# Fitting a minibinder to a DUF3151 domain-containing protein

How do you cover an oily patch when charges surround it? On this DUF3151 domain-containing protein from Candidatus Aeolococcus gillhamiae, a helical surface of leucine, valine and aromatic side chains is bordered by arginines and aspartates. A binder has to bury the first group without stranding the second. Ours has 67 residues, forming two helices and a serine-rich tail.

Target: MSDQSHPFRDVPVVGAGPAAKPPRHQTVLSAEPADQLDALRAAVSAPDEPGRRAGLLRIVAEHPSLVEGWARLSELTLAAGDAVVAYAFARVAYHRGLDRLRREGWGGTGMVHWTEPSNRGFLRGLHALLAASAALDERDESSRCRAFLLELDPEDTLGVARYPETPGPTWTSPPLPE

Starting binder: SVSELREKLVQKFIEFLDLAEAGDGDDDEELDEIEREFIEIYEELYEAEAAEAASSSSSSSSSSSSS

Folding the sequences together gives this model.
Amino acid sequence: MSDQSHPFRDVPVVGAGPAAKPPRHQTVLSAEPADQLDALRAAVSAPDEPGRRAGLLRIVAEHPSLVEGWARLSELTLAAGDAVVAYAFARVAYHRGLDRLRREGWGGTGMVHWTEPSNRGFLRGLHALLAASAALDERDESSRCRAFLLELDPEDTLGVARYPETPGPTWTSPPLPE
Amino acid sequence: SVSELREKLVQKFIEFLDLAEAGDGDDDEELDEIEREFIEIYEELYEAEAAEAASSSSSSSSSSSSS
């Protein structure tokens, strides 16, 4: 009945993920509305952590389809030391991001380059999932996220090839570009 | 309590995962509602953790974080 110190423990990776194939074409997601991106920018620029958190919570409540909002909330929460909640936010970002990627023509393969600004919300969400999984000692998942990021963005703009092959709780993610 | 709120939060997240993995498009409004409920529980948890930290650690912040 009552949970131990980490009441979830072994939350499975979503099994609805795509099958990987060896592709050479790319997907560029549609741009988010400018007003939503402006609101997001304002929220992440708040001068202290409670302000950033309150702003990001408002963003995801008002714009739940804005994947970057969930991703940023995960990053902030992990930095605050709450890996369980950070993981939950990252899973929402990944679920919504993958659904959107598929609706916009990604067939389970193909590149999703960081250099396209409209792709960054999804890639940030996948990276947040990597980092939260690592913090929870979910090494199979963190390893799969790392491998998937390299598949999607082979130029490795985020530098994830330099991470451990199976990132775990003693590894700390470097900050992503703004 | 913080412990009870964390249990509620994890349970709500498991509901999210179960629905998201079953995903057939008819669930979008239910997923939105579960996410909203998750956020509400999280906001309560965040406030409860802040209040507990102010009480138990006695960080000398007397004008404190009650809300």
């Amino acid at each position: 009945m009552s949970d131990q110190s980490h009441p979830f423990r072994d939350v499975p990776v979503v099994g609805a993920g795509p099958a990987a194939k060896p592709p050479r074409h790319q997907t560029v997601l549609s741009a988010e509305p400018a007003d939503q991106l402006d609101a997001l920018r304002a929220a992440v620029s708040a001068p202290d952590e409670p302000g950033r958190r309150a702003g990001l919570l408002r963003i995801v409540a008002e714009h739940p389809s804005l994947v970057e909002g969930w991703a940023r909330l995960s990053e902030l929460t992990l930095a605050a030391g709450d890996a369980v909640v950070a993981y939950a936010f990252a899973r929402v970002a990944y679920h919504r991001g993958l659904d959107r990627l598929r609706r916009e023509g990604w067939g389970g393969t193909g590149m999703v380059h960081w250099t396209e600004p409209s792709n960054r919300g999804f890639l940030r969400g996948l990276h947040a999932l990597l980092a939260a999984s690592a913090a929870l000692d979910e090494r199979d998942e963190s390893s799969r996220c790392r491998a998937f990021l390299l598949e999607l963005d082979p130029e490795d703009t985020l530098g994830v090839a330099r991470y451990p092959e199976t990132p775990g709780p003693t590894w700390t993610s470097p900050p992503l570009p703004e | 309590s913080v412990s009870e709120l964390r249990e509620k939060l994890v349970q709500k997240f498991i509901e999210f995962l179960d629905l998201a993995e079953a995903g057939d498009g008819d669930d979008d409004e239910e997923l939105d509602e579960i996410e909203r409920e998750f956020i509400e529980i999280y906001e309560e948890l965040y406030e409860a953790e802040a209040a507990e930290a102010a009480s138990s650690s006695s960080s000398s912040s007397s004008s404190s974080s009650s809300s």

Nothing here was measured: every structure and every effect on binding is a model's prediction. Each step mutates the baseline, the best design so far. Mutations always belong to the binder, and the residues they touch belong to the target.

## 1. E35A/S62R

E35, on the second helix, rests against W70 and V92 and pairs with R96. S62, in the tail, has no lasting partner. In what direction, if any, would E35A/S62R move binding?

Predicted binding stays about put, and so does the baseline. A35 keeps only W70, and R62 finds nothing. The binder's D28 now pairs with R103 and its D32 meets P64, perhaps offsetting the lost salt bridge.

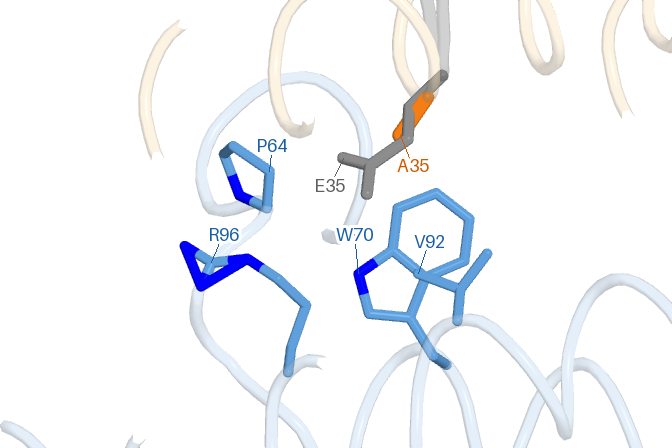
E35A beside target P64, W70, V92 and R96, with the old side chain gray, the new one orange and target residues blue. These views use one predicted model apiece and draw its polar contacts as dashes; only those that persist from model to model count as bonds in the text.

## 2. V10L/F13W/A20L

On the first helix, F13 lies against Y87, A88 and R91, A20 touches H95, and V10 has no steady contact. Can you tell how binding shifts with V10L/F13W/A20L?

It shifts downward in the prediction, so we keep the baseline. W13 and L20 retain the same partners and L10 gains none, but the binder repositions. The added bulk may disturb a close fit.

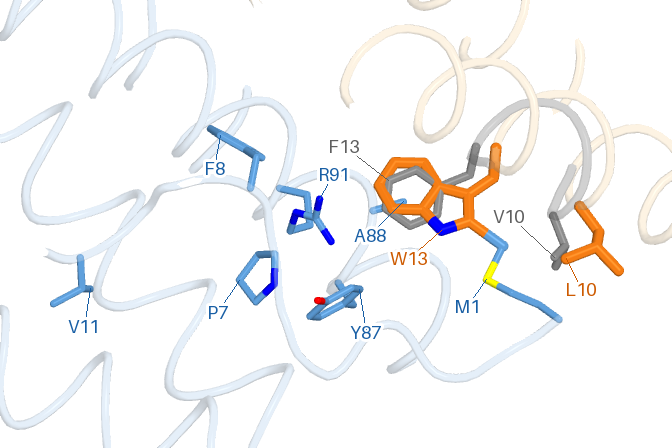
F13W and V10L near target Y87, A88 and R91.

## 3. E7R/V10L/Y42L

Y42 packs against R53, L57, V85 and F89 and hydrogen-bonds to R53, while E7 and V10 make no regular contact. How does E7R/V10L/Y42L compare with the baseline?

It probably underperforms by a wide margin, and is dropped. The model cannot place the binder reliably. Losing the tyrosine's contacts is one suspect, but the charge reversal at position 7 and the larger L10 cannot be excluded.

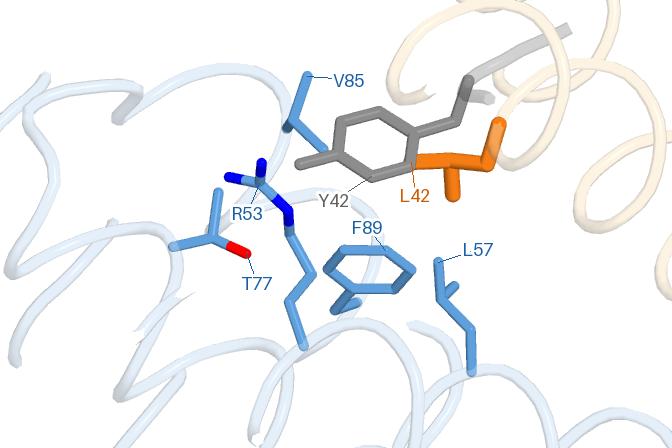
Y42L among target R53, L57, V85 and F89.

## 4. R6K/L17V/A20G

R6 forms a salt bridge with D82, L17 grazes R91, and A20 sits against H95. Would R6K/L17V/A20G lose grip on the target?

Yes, its grip is expected to loosen, and the baseline stands. K6 keeps the charge but loses the bridge, V17 still grazes R91, and G20 hardly reaches H95. The binder's L31 also leaves H95, and its Y46 loses a hydrogen bond. Lysine's shorter reach and glycine's poor helix propensity may both contribute.

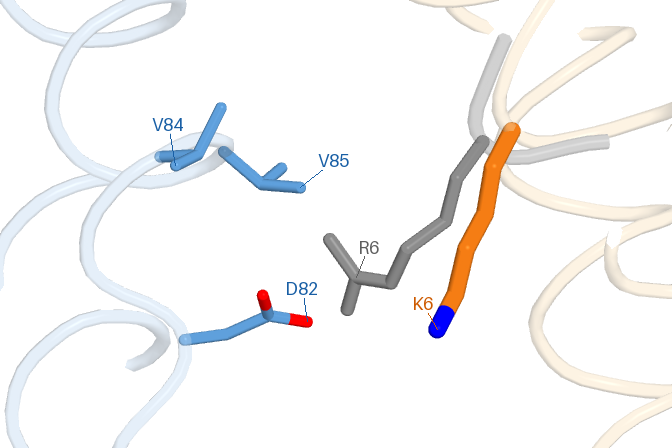
R6K near target D82, V84 and V85.

## 5. Y46F/A50D

Y46 leans on R53 and hydrogen-bonds to the target's E49, while A50 is unengaged. What is your verdict on Y46F/A50D: help, hindrance or neither?

A predicted hindrance, so we leave it. F46 packs against P50 and R53 but has no hydroxyl for the hydrogen bond, a plausible cost. D50 finds no partner.

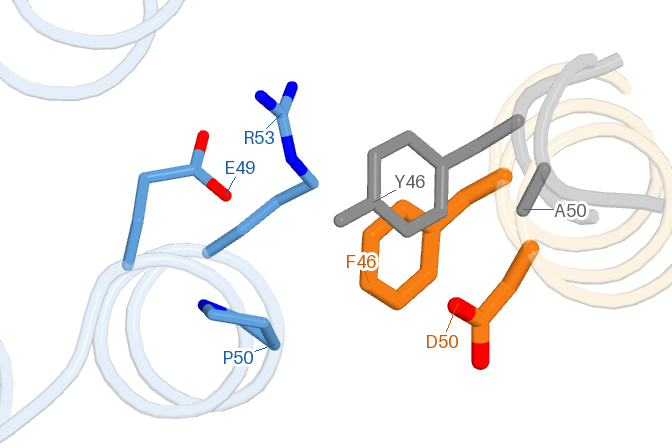
Y46F and A50D beside target E49, P50 and R53.

## 6. I39F/E43A/E49L

I39 nestles among L57, V60, W70 and F89, and E43 touches L57. The binder's E49 sits near the like-charged D82. Which way, if any, would I39F/E43A/E49L move binding?

Sharply downward, the model says, and the baseline remains. No dependable binding position emerges. Phenylalanine may be too large for isoleucine's niche, outweighing any relief from repulsion, though the three mutations cannot be separated.

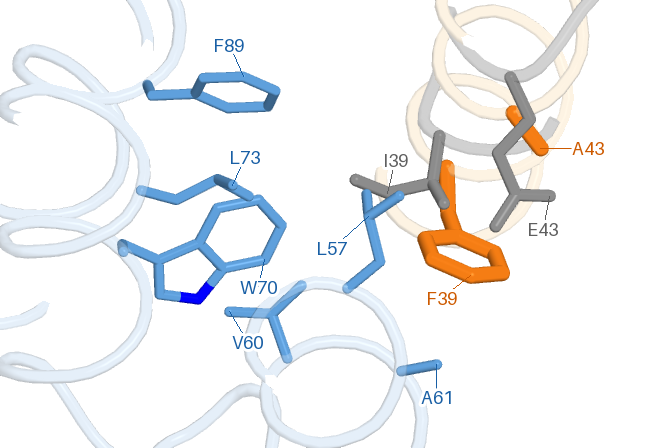
I39F and E43A near target L57, V60, W70 and F89.

## 7. F16W/Y42I/S62R

F16 covers V92 and H95, Y42 spans R53, L57, V85 and F89, and S62 is free. How does binding shift with F16W/Y42I/S62R?

Predicted binding shifts upward, and this becomes the baseline. W16 adds R91 to its partners, I42 gives up R53 but keeps the three hydrophobic ones, and R62 remains unengaged. The binder resettles: its Y46 trades the hydrogen bond for packing on L57, and its E49 escapes D82.

A broader ring and a compact branched side chain may fit better together, though neither can claim the credit alone. Evidently tyrosine is dispensable at position 42, which weakens our suspicion in step 3.

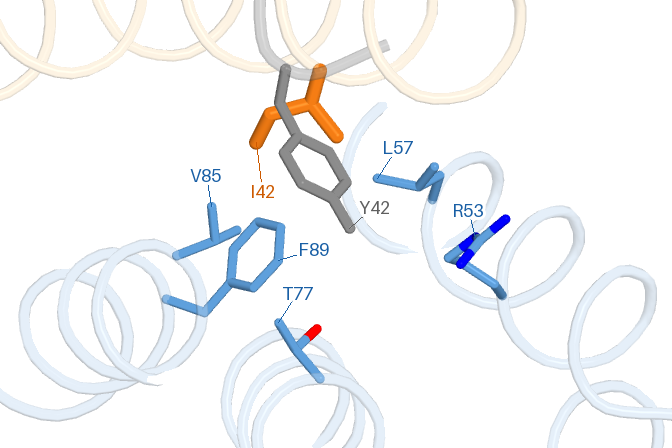
Y42I among target R53, L57, V85 and F89.

## 8. R6F/Y46W

R6 still pairs with D82, and Y46 now lies against R53 and L57. How would you rate R6F/Y46W against the baseline?

It probably falls far short, and is discarded. The complex becomes too uncertain to read contacts from. Phenylalanine cannot form the salt bridge, and tryptophan may crowd the tyrosine's space.

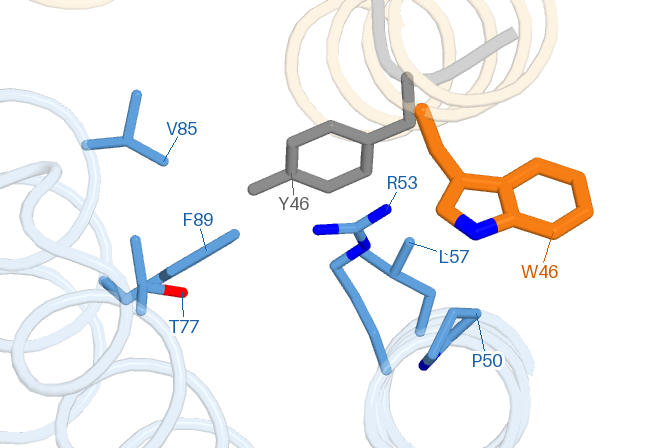
Y46W laid onto the baseline's pose, near target R53, L57, V85 and F89.

## 9. F13A/Y46E

F13 contacts Y87, A88 and R91, and Y46 contacts R53 and L57. Would F13A/Y46E lose its hold?

Yes, the predicted hold loosens greatly, so the baseline stays. No trustworthy arrangement is found. Each helix loses an aromatic ring, and any attraction between glutamate and R53 apparently cannot compensate.

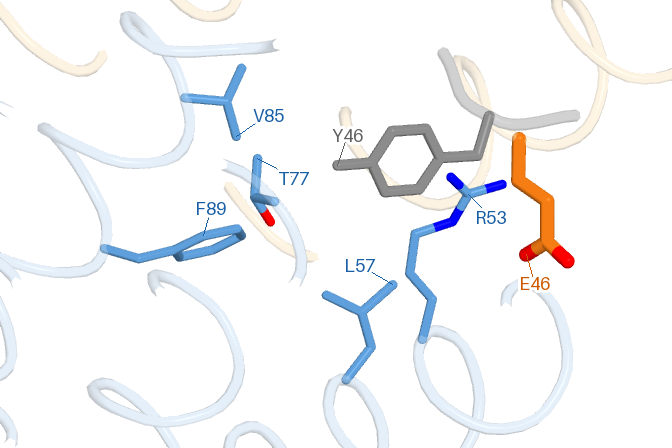
Y46E laid onto the baseline's pose, near target R53 and L57.

## 10. L9A/E35A

L9 just brushes V85, while E35 touches W70 and pairs with R96. Is L9A/E35A a help, a hindrance or neither?

A predicted help, and we carry both mutations forward. A9 has no steady contact and A35 keeps W70. The binder's D28 now bridges to both R96 and R103, and its D32 packs on P64. Removing the glutamate may free R96 for another partner. Yet E35A brought no net gain in step 1, so L9A or the changes from step 7 may matter too.

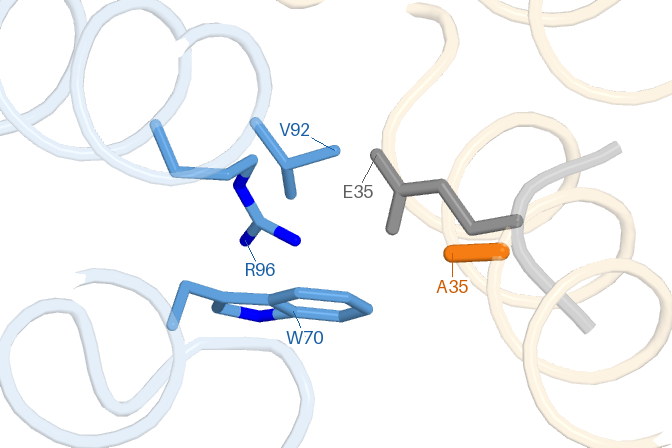
E35A beside target W70, V92 and R96.

## 11. F13A/R36E

F13 now packs on A88 and R91, and R36, on the second helix, touches A61. Where, if anywhere, does F13A/R36E take binding?

Far downward in the model, and we keep the baseline. The binder has no convincing placement. This second collapse with F13A suggests the ring matters, although R36E also adds negative charge to an already acidic helix.

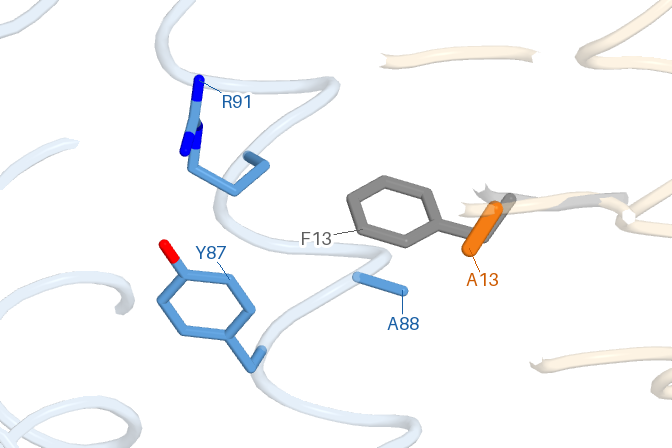
F13A laid onto the baseline's pose, near target Y87, A88 and R91.

## 12. A50D/S63A/S64P

Neither A50, late in the second helix, nor the tail's S63 and S64 holds on to the target. Does binding shift with A50D/S63A/S64P?

Predicted binding hardly shifts, leaving the baseline unchanged. This time D50 pairs with R53, and the binder's I39 gains A61, while the tail stays detached. A peripheral salt bridge may earn little because water already satisfies both charges.

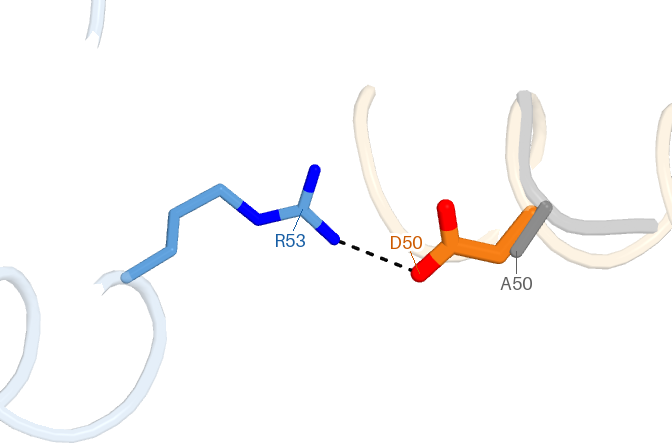
A50D beside target R53.

## 13. F13D/E21Q/A35M

F13 rests on A88 and R91, E21 pairs with R91, and A35 touches W70. How does F13D/E21Q/A35M measure up to the baseline?

It probably does much worse, and is set aside. The model settles on no credible complex. Aspartate puts charge where a ring packed, glutamine removes a salt bridge, and methionine adds bulk beside W70; any of these could hurt.

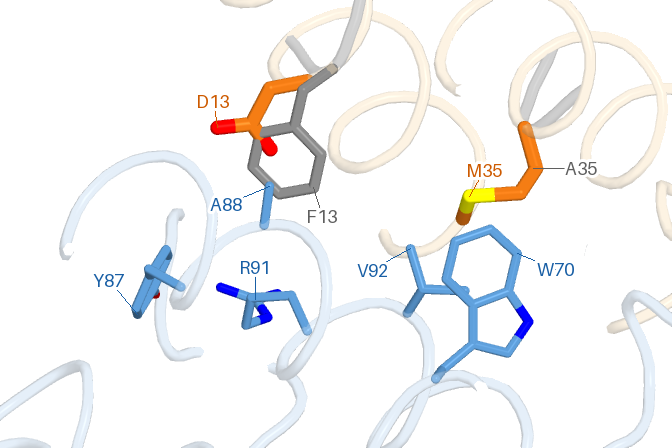
F13D and A35M laid onto the baseline's pose, near target W70, A88 and R91.

## 14. D28Y/L31Q

D28 bridges to R96 and R103 but lies near the like-charged D99. L31 skims H95. Would D28Y/L31Q lose grip?

No, its predicted grip stays much the same, and we retain the baseline. Y28 packs on R96 and hydrogen-bonds to D99 and R103, while Q31 grazes R96. Contacts on the first helix reshuffle, and the binder's I42 and E43 leave L57. New bonds and relieved repulsion may roughly balance the losses.

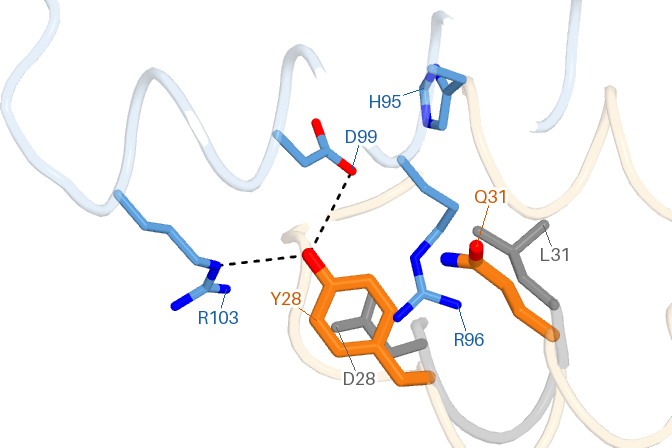
D28Y and L31Q near target H95, R96, D99 and R103.

## 15. F13I/A20M/R36Y

F13 meets A88 and R91, A20 meets H95, and R36 meets A61. What do you make of F13I/A20M/R36Y: help, hindrance or neither?

A large predicted hindrance, so it goes no further. The binder's position is unresolved. Isoleucine is hydrophobic but may not replace a flat ring, and the other two mutations could also spoil the fit.

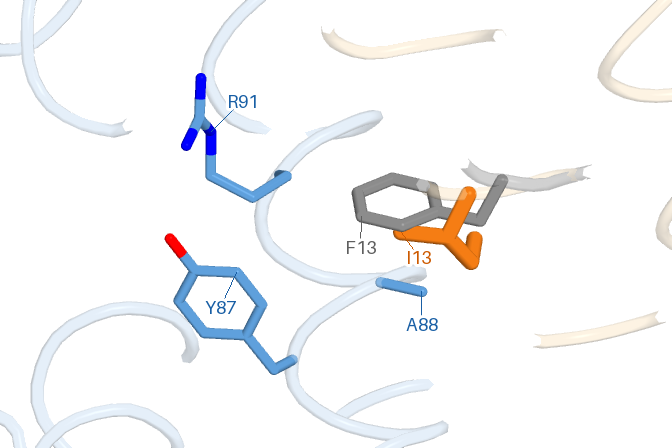
F13I laid onto the baseline's pose, near target Y87, A88 and R91.

## 16. D28N/F38Y

D28 sits between R96, R103 and D99, and F38 packs against A88 and F89. In what direction, if any, would D28N/F38Y move binding?

Essentially none is predicted, and the baseline holds. N28 packs on R96 and hydrogen-bonds to D99, and Y38 keeps both partners. The binder's Y46 gains a hydrogen bond to D82, but it and I42 lose L57. Again, neutralizing position 28 seems to be an even trade.

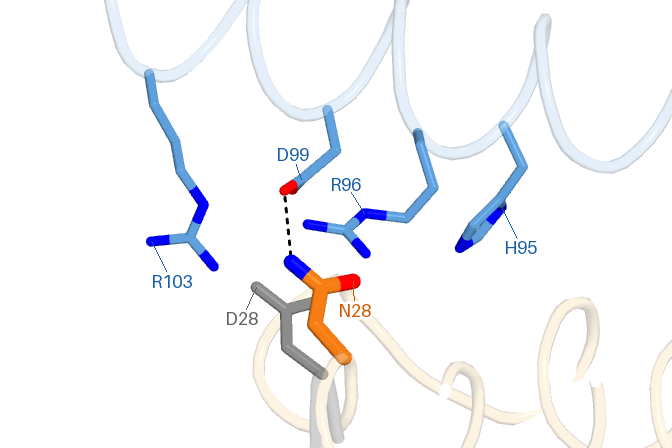
D28N near target R96, D99 and R103.

## What does this target want?

The best design comes from step 10 and carries L9A/F16W/E35A/Y42I/S62R. It is predicted to bind far better than the start, with a confidently modelled interface.

Final binder: SVSELREKAVQKFIEWLDLAEAGDGDDDEELDEIAREFIEIIEELYEAEAAEAASSSSSSSRSSSSS

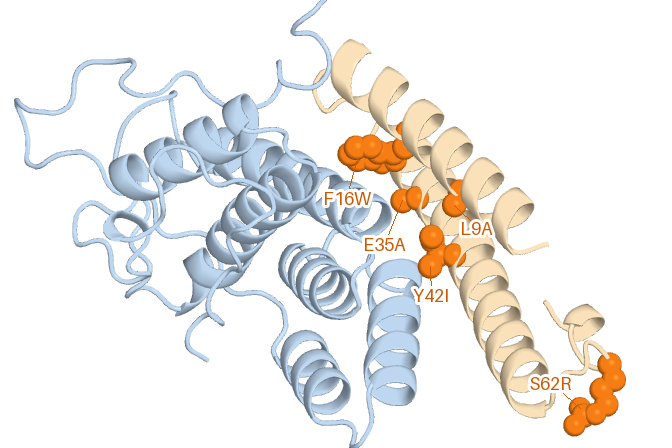
The final complex, with the target pale blue, the binder pale orange and side chains that differ from the start as orange spheres.

The predictions favor a closely fitted hydrophobic center. On the binder's first helix, that means F13 against A88 and R91, W16 across R91, V92 and H95, and a small A20. On the second, it means A35 beside W70, a ring at 38, isoleucines at 39 and 42 against L57 and F89, and Y46 on R53 and L57.

Around the rim, they favor complementary charges: the binder's R6 with D82, E21 with R91, and D28 and D32 with R96. Position 28 also accepts neutral hydrogen-bonding side chains, and the tail makes no steady contact.

They discourage replacing F13, R6 or Y46, and enlarging A20 or I39. Every variant doing so fared worse, though always alongside other mutations, so these cautions remain inferences.